Stepwise edits to a minibinder against a carboxyltransferase domain-containing protein

The target is a carboxyltransferase domain-containing protein from Pseudomonadaceae; the chain shown may be one domain of it.

Target sequence: RNHHNSVARDSAFEWFSDKKESKKRCTCAWEWLEKHHLRPHSRQLPISNYNELLMFFDHAALGRHEQKAMIQEIKKRWNRQQFDERNADKKQINVMLSKAVIAKLDELAKQHGLKRAQVIETLVRMEAETSAHLAST

Starting binder sequence: SDGLSPKEKVEMYFEKYFGDRIDERTQKFMEEVMKAAEDDDENAFDKLVEKNLDYSYINYGEDFDKLLDAVWEVFL

This is the structural model for those sequences.
């Protein structure tokens, strides 16, 4: 049923009211809306906080399924942004390593409570500083 | 098939997109998502995604996006 849609009663919007991330999540919603040409009019100021976001969705009067789909697309955008921001100084490499080396890498990761990449980065930094191992091949 | 419970759909999607690359940590993640789906608790699902975001993108790349799209339908 989609006769009346009160955003204040829809728990799906609570994600946008997060204590720490509310402003950024609402900005993410605005960016998504703008990219998809769903800006209500050319003079609309950016949505920058929770109340402005609620007002937008309340006035948009979307059906429940359309609203939920839109919110999920915004969450996907957010997930990608968070990953990219936390990994902005990183670049992916693809390498083939022996299975034995991979097993040892996984052992080291487990032993030290680290991810594979953290083990690799730590070892590379240590060798770059010490030159202890590669020179002796 | 359409005869699957929400929990069974989640398991099917993890197997479909991650397959034999599911490790111990991702097994736990899957089980927690199965619980959230059983409870129809989308907020719990969102928190689980946030907790596993970096690990899943690093290890599964775009297959994680496909997984999320599929699992989201379970909460619709």

Structures and binding effects in this document are computed, not measured, so every gain or loss described below is a prediction.

1. Tyrosine 55 to glutamate, on helix 3, and phenylalanine 75 to glutamine, on helix 4, are made together on the starting design, which is the first running best. Predicted binding holds about steady, and the running best is kept. Residue 55 only grazes the target's Lys115 before and after. The backbone of Phe75 hydrogen-bonds to the target's Lys68; with glutamine that bond is gone, as are the contacts of the binder's Glu42 and Leu76 with Lys68. The contacts do not explain why these losses cost so little.

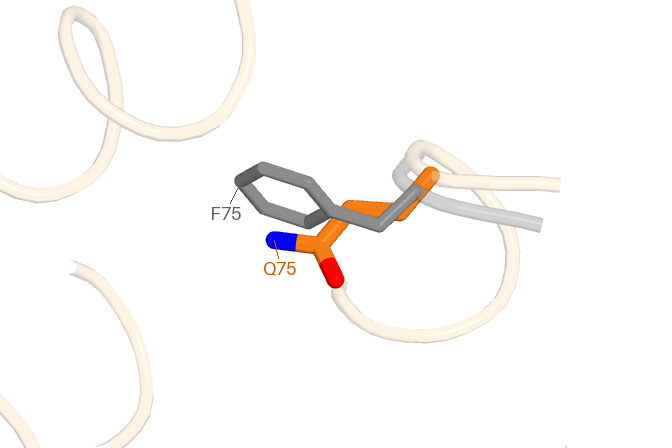
Close-up of phenylalanine 75 to glutamine, with the old side chain in gray, the new one in orange and the target's residues in blue; none of the target's residues is close enough to be drawn. The close-ups each come from a single predicted structure, whose polar contacts are dashed; the text follows the consensus of the predictions, so the two can differ.

2. The edit at this step is phenylalanine 75 to leucine, made alone. With it in place, the binder is predicted to match the running best, which stays as it is. The residue lies near the end of helix 4, and its one listed contact, the backbone hydrogen bond to the target's Lys68, is present with either side chain. Since that bond does not involve the side chain, exchanging one hydrophobic group for another probably changes little here.

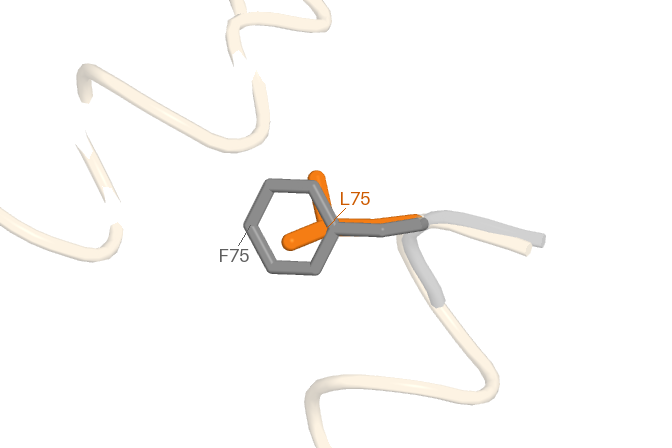
Close-up of phenylalanine 75 to leucine, with no target residue close enough to be drawn.

3. The edit at this step is aspartate 54 to leucine, on helix 3. Under this variant, interaction with the target is predicted to be strongly disfavoured, and the edit is dropped. Asp54 forms a salt bridge with the target's Arg86. Leu54 instead packs against Phe83 and Arg125 of the target, while the binder's Ile58 loses its own contact with Phe83. A likely reason is that leucine, having no charge, cannot pair with Arg86.

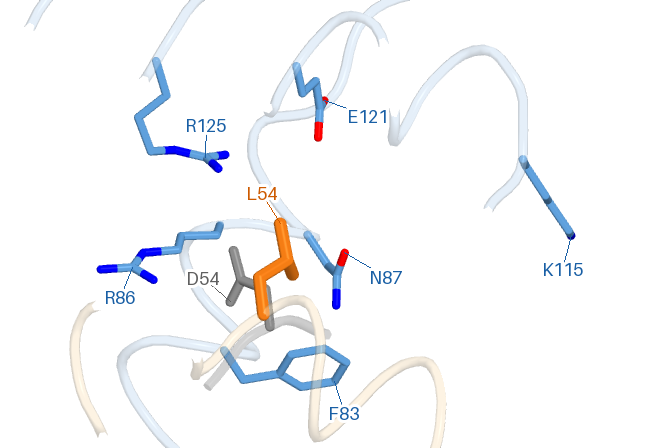
Close-up of aspartate 54 to leucine, with the target's Phe83, Arg86, Asn87, Lys115, Glu121 and Arg125.

4. Aspartate 46 to glutamate, on helix 3, and leucine 76 to lysine, in the loop at the chain's end, are made together. Predicted binding deteriorates severely versus the running best, which is retained. Asp46 packs on the target's Trp15 and both packs on and pairs with Lys75; Leu76 packs on His65 and Lys68. For the double variant the model settles on no reliable placement, so the new contacts cannot be read. Lysine 76 would bring positive charge towards Lys68, a plausible handicap, but the pair does not show which edit does the harm.

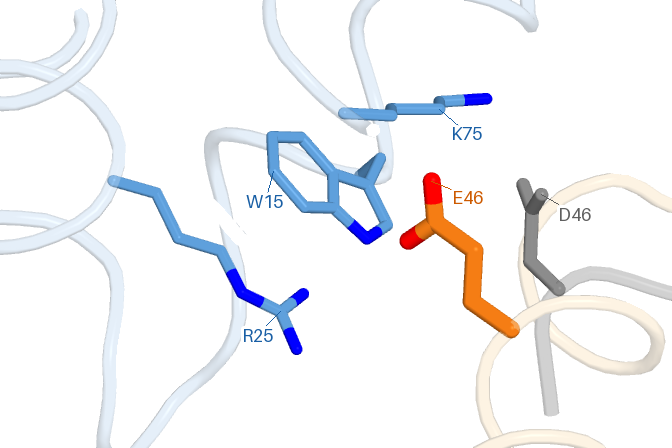
Close-up of aspartate 46 to glutamate, with the variant laid onto the earlier design's pose and the target's Trp15, Arg25 and Lys75 drawn.

5. Aspartate 46 to glycine and isoleucine 58 to methionine, both on helix 3, are made together. With both in place, the binder appears to underperform the running best in the prediction, and neither is carried forward. Met58 still packs on the target's Phe83, as Ile58 does. Gly46 keeps no lasting contact with the target, and the binder's Glu42 loses its salt bridge with Lys75. Glycine has no side chain with which to replace aspartate's charge, which probably contributes, although the edits are not separated.

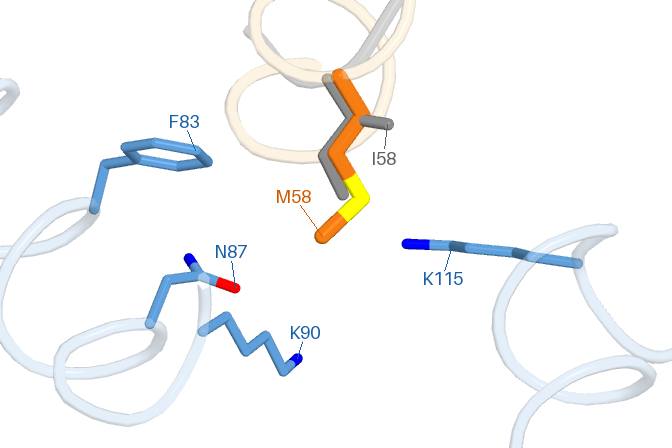
Close-up of isoleucine 58 to methionine, with the target's Phe83, Asn87, Lys90 and Lys115.

6. Glutamate 42 to tryptophan and valine 49 to glutamine, both on helix 3, are made together. Under this variant, interaction with the target is predicted to be essentially unaffected, and the running best stands. Glu42 forms salt bridges with the target's Lys68 and Lys75; Trp42 packs on Ala12, Lys68 and Ile71 instead. Val49 merely grazes Asn79, whereas Gln49 hydrogen-bonds to it. New packing and a new polar contact may offset the lost charge pairs, but the shares of the two edits remain unknown.

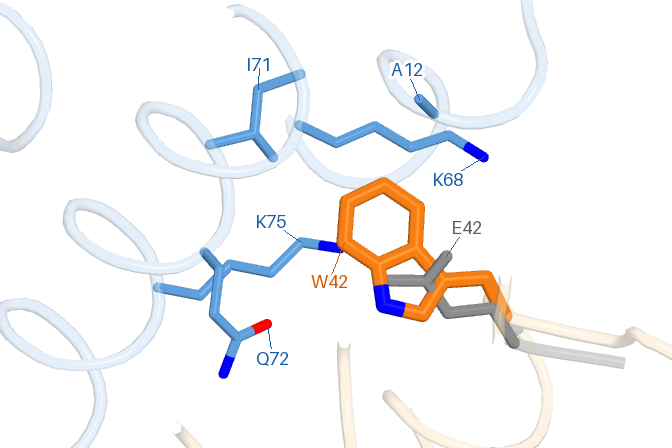
Close-up of glutamate 42 to tryptophan, with the target's Ala12, Lys68, Ile71, Gln72 and Lys75.

7. The edit at this step is aspartate 54 to tyrosine. Predicted binding deteriorates versus the running best, and the aspartate is kept. The salt bridge with the target's Arg86 gives way to packing on Phe83 and Arg86 and hydrogen bonds to Asn87 and Lys90. The loss is smaller than with leucine in step 3. Tyrosine is polar and aromatic but uncharged, so these contacts presumably compensate only in part for the missing charge pair.

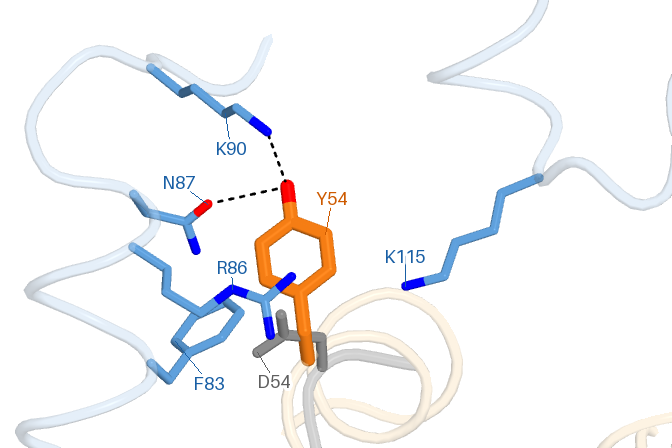
Close-up of aspartate 54 to tyrosine, with the target's Phe83, Arg86, Asn87, Lys90 and Lys115.

8. The edit at this step is aspartate 54 to arginine. With it in place, the binder is predicted to underperform the running best by a large margin, and the edit is rejected. Arg54 hydrogen-bonds to the target's Asn87 but no longer pairs with Arg86, and it sits close to the like-charged Lys90. Reversing the charge beside basic target residues is the probable cause.

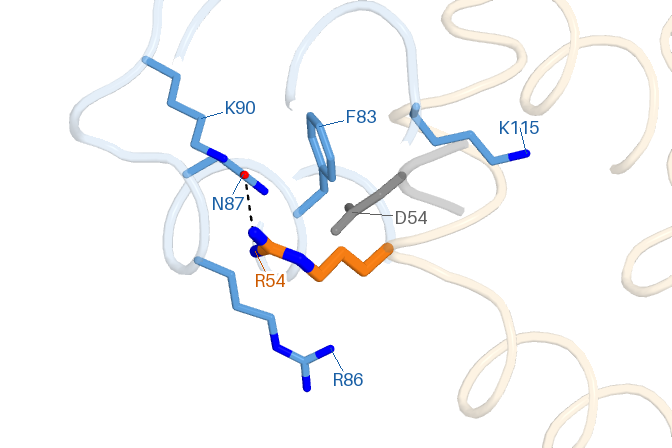
Close-up of aspartate 54 to arginine, with the target's Phe83, Arg86, Asn87, Lys90 and Lys115.

9. The edit at this step is aspartate 54 to valine. Under this variant, interaction with the target is predicted to be strongly disfavoured, and the running best is unchanged. Val54 packs on the target's Phe83 but has lost the salt bridge with Arg86. As with leucine, a hydrophobic contact seems a poor substitute for negative charge at this position.

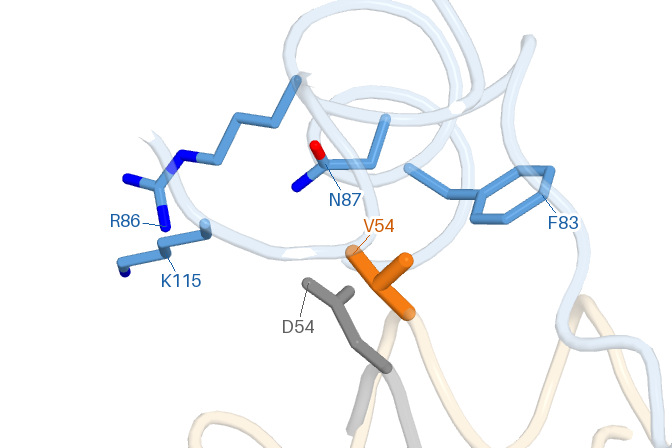
Close-up of aspartate 54 to valine, with the target's Phe83, Arg86, Asn87 and Lys115.

10. The edit at this step is leucine 68 to histidine, on helix 4. Predicted binding deteriorates versus the running best, so leucine remains. Leu68 only brushes the target's Asn79; His68 brushes Asn79 and Gln72, and the binder's Glu50 gains a hydrogen bond to Trp15. None of these contacts accounts for the loss.

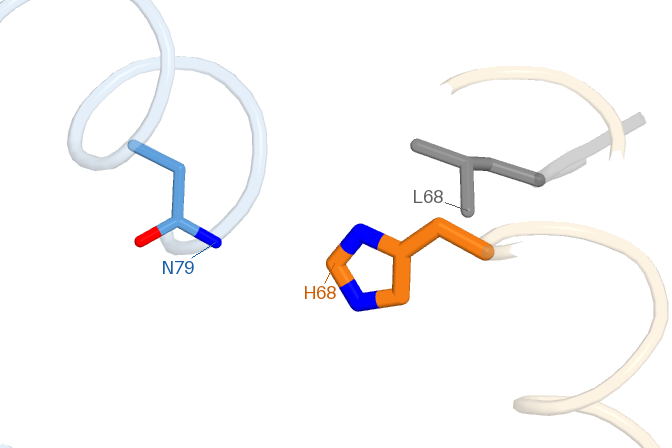
Close-up of leucine 68 to histidine, with the target's Asn79.

11. The edit at this step is valine 49 to glutamate. With it in place, the binder appears to underperform the running best in the prediction, and it is not carried forward. Glu49 gains a hydrogen bond to the target's Asn79, where Val49 made only slight contact, but the binder's Asp46 no longer packs on Trp15. The lost packing may outweigh the new bond.

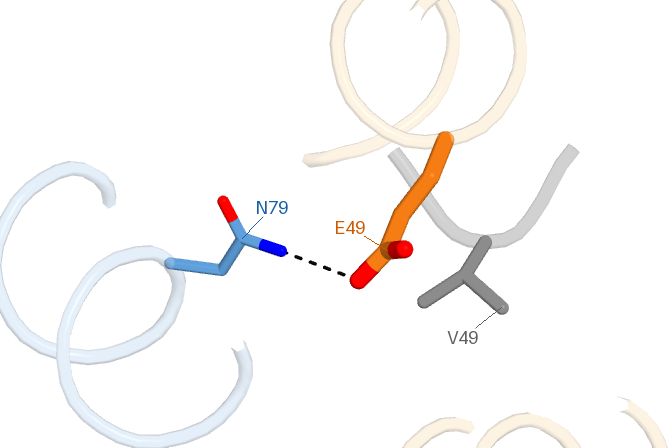
Close-up of valine 49 to glutamate, with the target's Asn79.

12. The edit at this step is aspartate 46 to tryptophan. Under this variant, interaction with the target is predicted to be disfavoured, and aspartate stays. Trp46 still packs on the target's Lys75, but the salt bridge to that lysine and the packing on Trp15 are gone; Glu50 of the binder gains a hydrogen bond to Trp15. The large, uncharged side chain cannot replace the charge pair, which probably contributes to the loss.

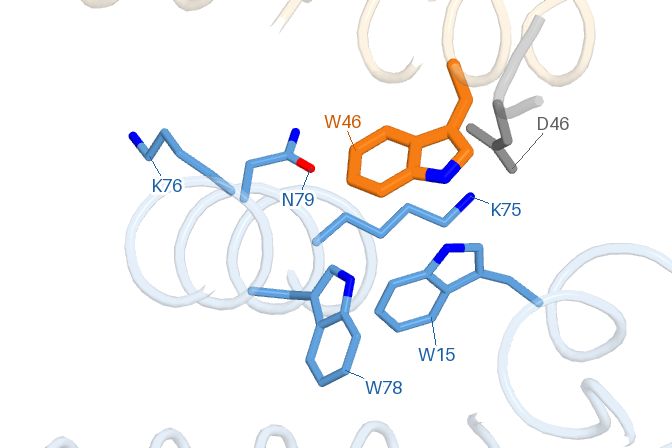
Close-up of aspartate 46 to tryptophan, with the target's Trp15, Lys75, Lys76, Trp78 and Asn79.

13. The edit at this step is aspartate 46 to glutamate, now without the change at residue 76. Predicted binding deteriorates severely versus the running best, which is kept. Glu46 retains both the packing and the salt bridge with the target's Lys75 but loses contact with Trp15. Charge alone therefore seems insufficient here, and the longer side chain may fit less well. The contacts do not explain why the loss exceeds that of tryptophan.

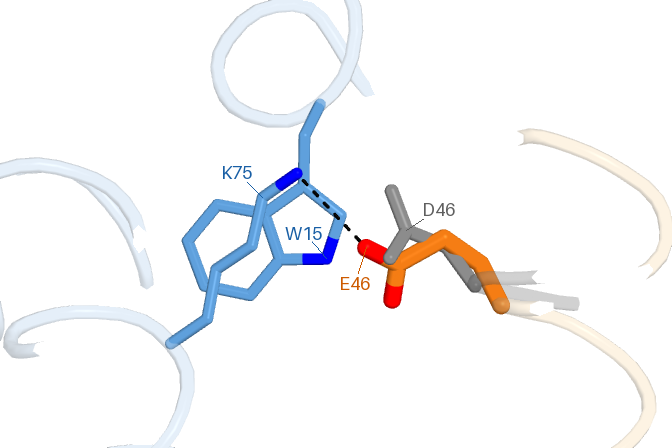
Close-up of aspartate 46 to glutamate, with the target's Trp15 and Lys75.

14. The edit at this step is tyrosine 57 to serine, on helix 3. With it in place, the binder is predicted to underperform the running best, and tyrosine is retained. Tyr57 packs on the target's Arg80 and Phe83; Ser57 reaches only Phe83. The small side chain offers less surface and no aromatic ring, a likely reason for the decline.

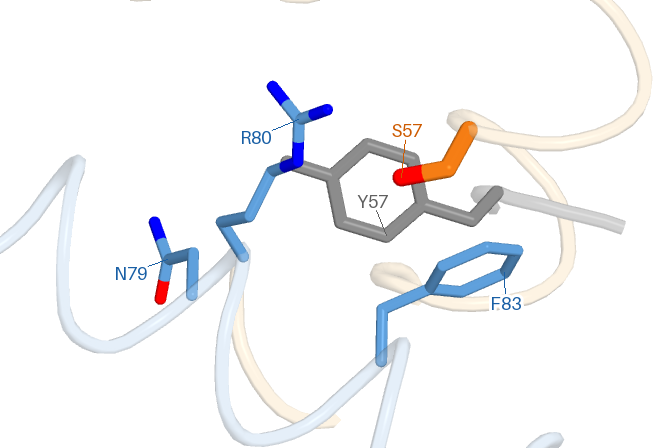
Close-up of tyrosine 57 to serine, with the target's Asn79, Arg80 and Phe83.

15. Asparagine 43 to leucine and valine 49 to threonine, both on helix 3, are made together. Under this variant, interaction with the target is predicted to be favoured, and both edits enter the running best. Asn43 has no lasting contact, whereas Leu43 packs on the target's Glu14 and Trp15. Residue 49 only grazes Asn79 in either form, and the binder's Leu76 gains packing on Gln72. The new hydrophobic contact with Trp15 is a plausible source of the gain, though the two edits are not tested apart.

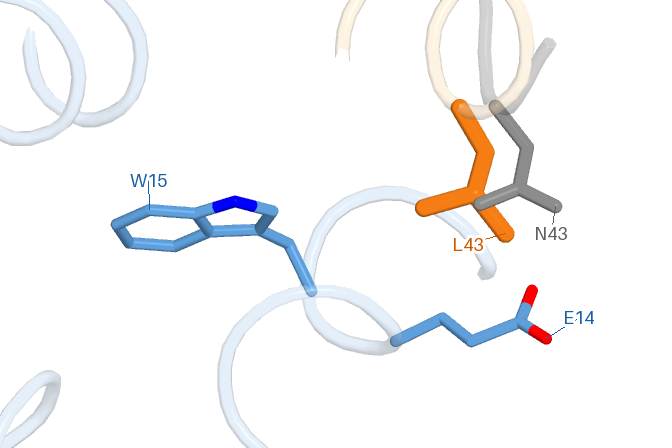
Close-up of asparagine 43 to leucine, with the target's Glu14 and Trp15.

16. Glutamate 42 to methionine and tyrosine 57 to arginine are made together on the new running best. Predicted binding deteriorates severely, and both edits are discarded. Glu42 pairs with the target's Lys68 and Lys75 and hydrogen-bonds to Gln72; Met42 packs on Phe83 instead. Arg57 keeps none of Tyr57's lasting contacts with Arg80 and Phe83. The binder also adopts a different pose, so the loss cannot be assigned to either residue, though removing negative charge and adding positive charge both suit a basic surface poorly.

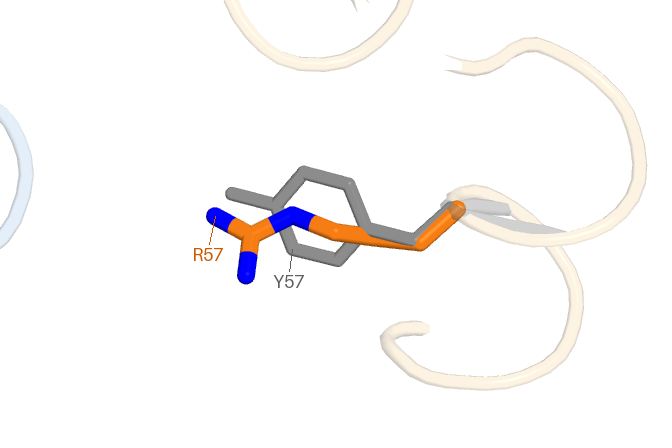
Close-up of tyrosine 57 to arginine, with the old binder laid onto the new pose and no target residue close enough to be drawn.

17. The edit at this step is tryptophan 72 to tyrosine, on helix 4. With it in place, the binder is predicted to outbind the running best, and tyrosine is carried forward. Both residues pack on the target's Gln72, Lys75 and Lys76, and both make a backbone hydrogen bond to Gln72. Elsewhere, the binder's Asp69 loses packing on Lys76 but is no longer close to the like-charged Glu73. Relief of that repulsion may help; the contacts of residue 72 itself do not explain the gain.

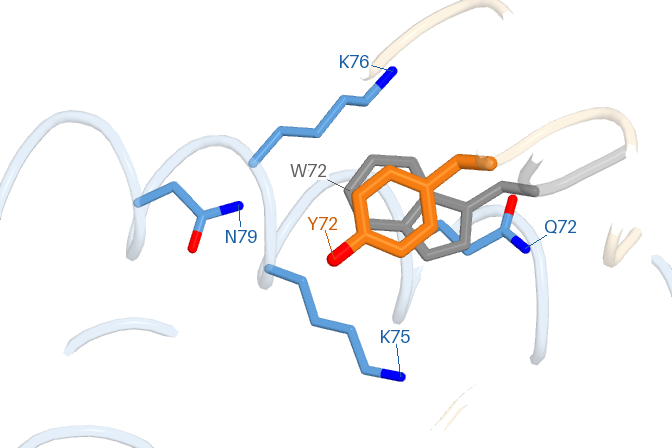
Close-up of tryptophan 72 to tyrosine, with the target's Gln72, Lys75, Lys76 and Asn79.

18. Leucine 53 to glutamine, on helix 3, and tyrosine 72 to aspartate, on helix 4, are made together. Under this variant, interaction with the target is predicted to be strongly disfavoured, and the running best stays. Gln53 keeps Asn79 of the target but loses Gln82 and Phe83. Asp72 gains a salt bridge with Lys68 yet gives up packing on Lys75 and Lys76, and Asp69 again lies near Glu73. Lost hydrophobic and aromatic packing probably outweighs the new charge pair, but the edits are not separated.

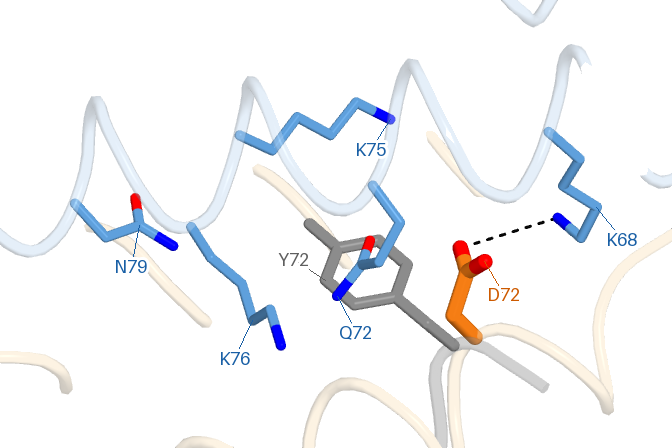
Close-up of tyrosine 72 to aspartate, with the target's Lys68, Gln72, Lys75, Lys76 and Asn79.

The overall best is the design reached at step 17, predicted to bind far better than the start. It carries leucine 43, threonine 49 and tyrosine 72.

Final binder sequence: SDGLSPKEKVEMYFEKYFGDRIDERTQKFMEEVMKAAEDDDELAFDKLTEKNLDYSYINYGEDFDKLLDAVYEVFL

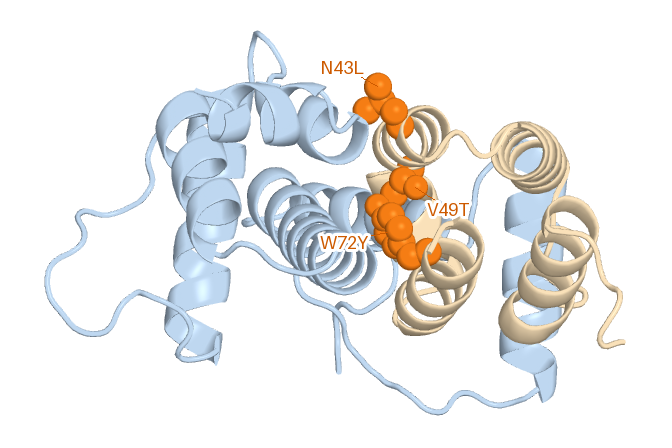
The whole final complex, with the target in pale blue, the binder in pale orange and the side chains that differ from the start shown as orange spheres.

What the predictions favor against this target is a binder whose helices 3 and 4 set acidic side chains among the target's lysines and arginines, with hydrophobic and aromatic groups between them. Position 54 gives the clearest lesson: aspartate pairs with Arg86, and leucine, valine, arginine and tyrosine are all predicted to be worse, tyrosine least so. Position 46 also favors aspartate, which touches both Trp15 and Lys75; glutamate and tryptophan each fail alone, so neither charge nor bulk suffices by itself.

Position 57 favors tyrosine over serine, for packing on Arg80 and Phe83. Position 72 favors tyrosine over tryptophan, and aspartate there fares badly, though only in combination. Leucine at 43 is promising for its contact with Trp15, but it was tested only alongside threonine 49. Position 49 disfavors glutamate, while position 68 prefers leucine to histidine. Position 75 tolerates leucine as well as phenylalanine. Glutamate 42 pairs with Lys68 and Lys75, yet its importance is uncertain, since tryptophan there, together with glutamine 49, costs almost nothing.

The changes to avoid are positive charge facing the basic surface, most clearly at position 54, and the exchange of a working acid for a greasy side chain.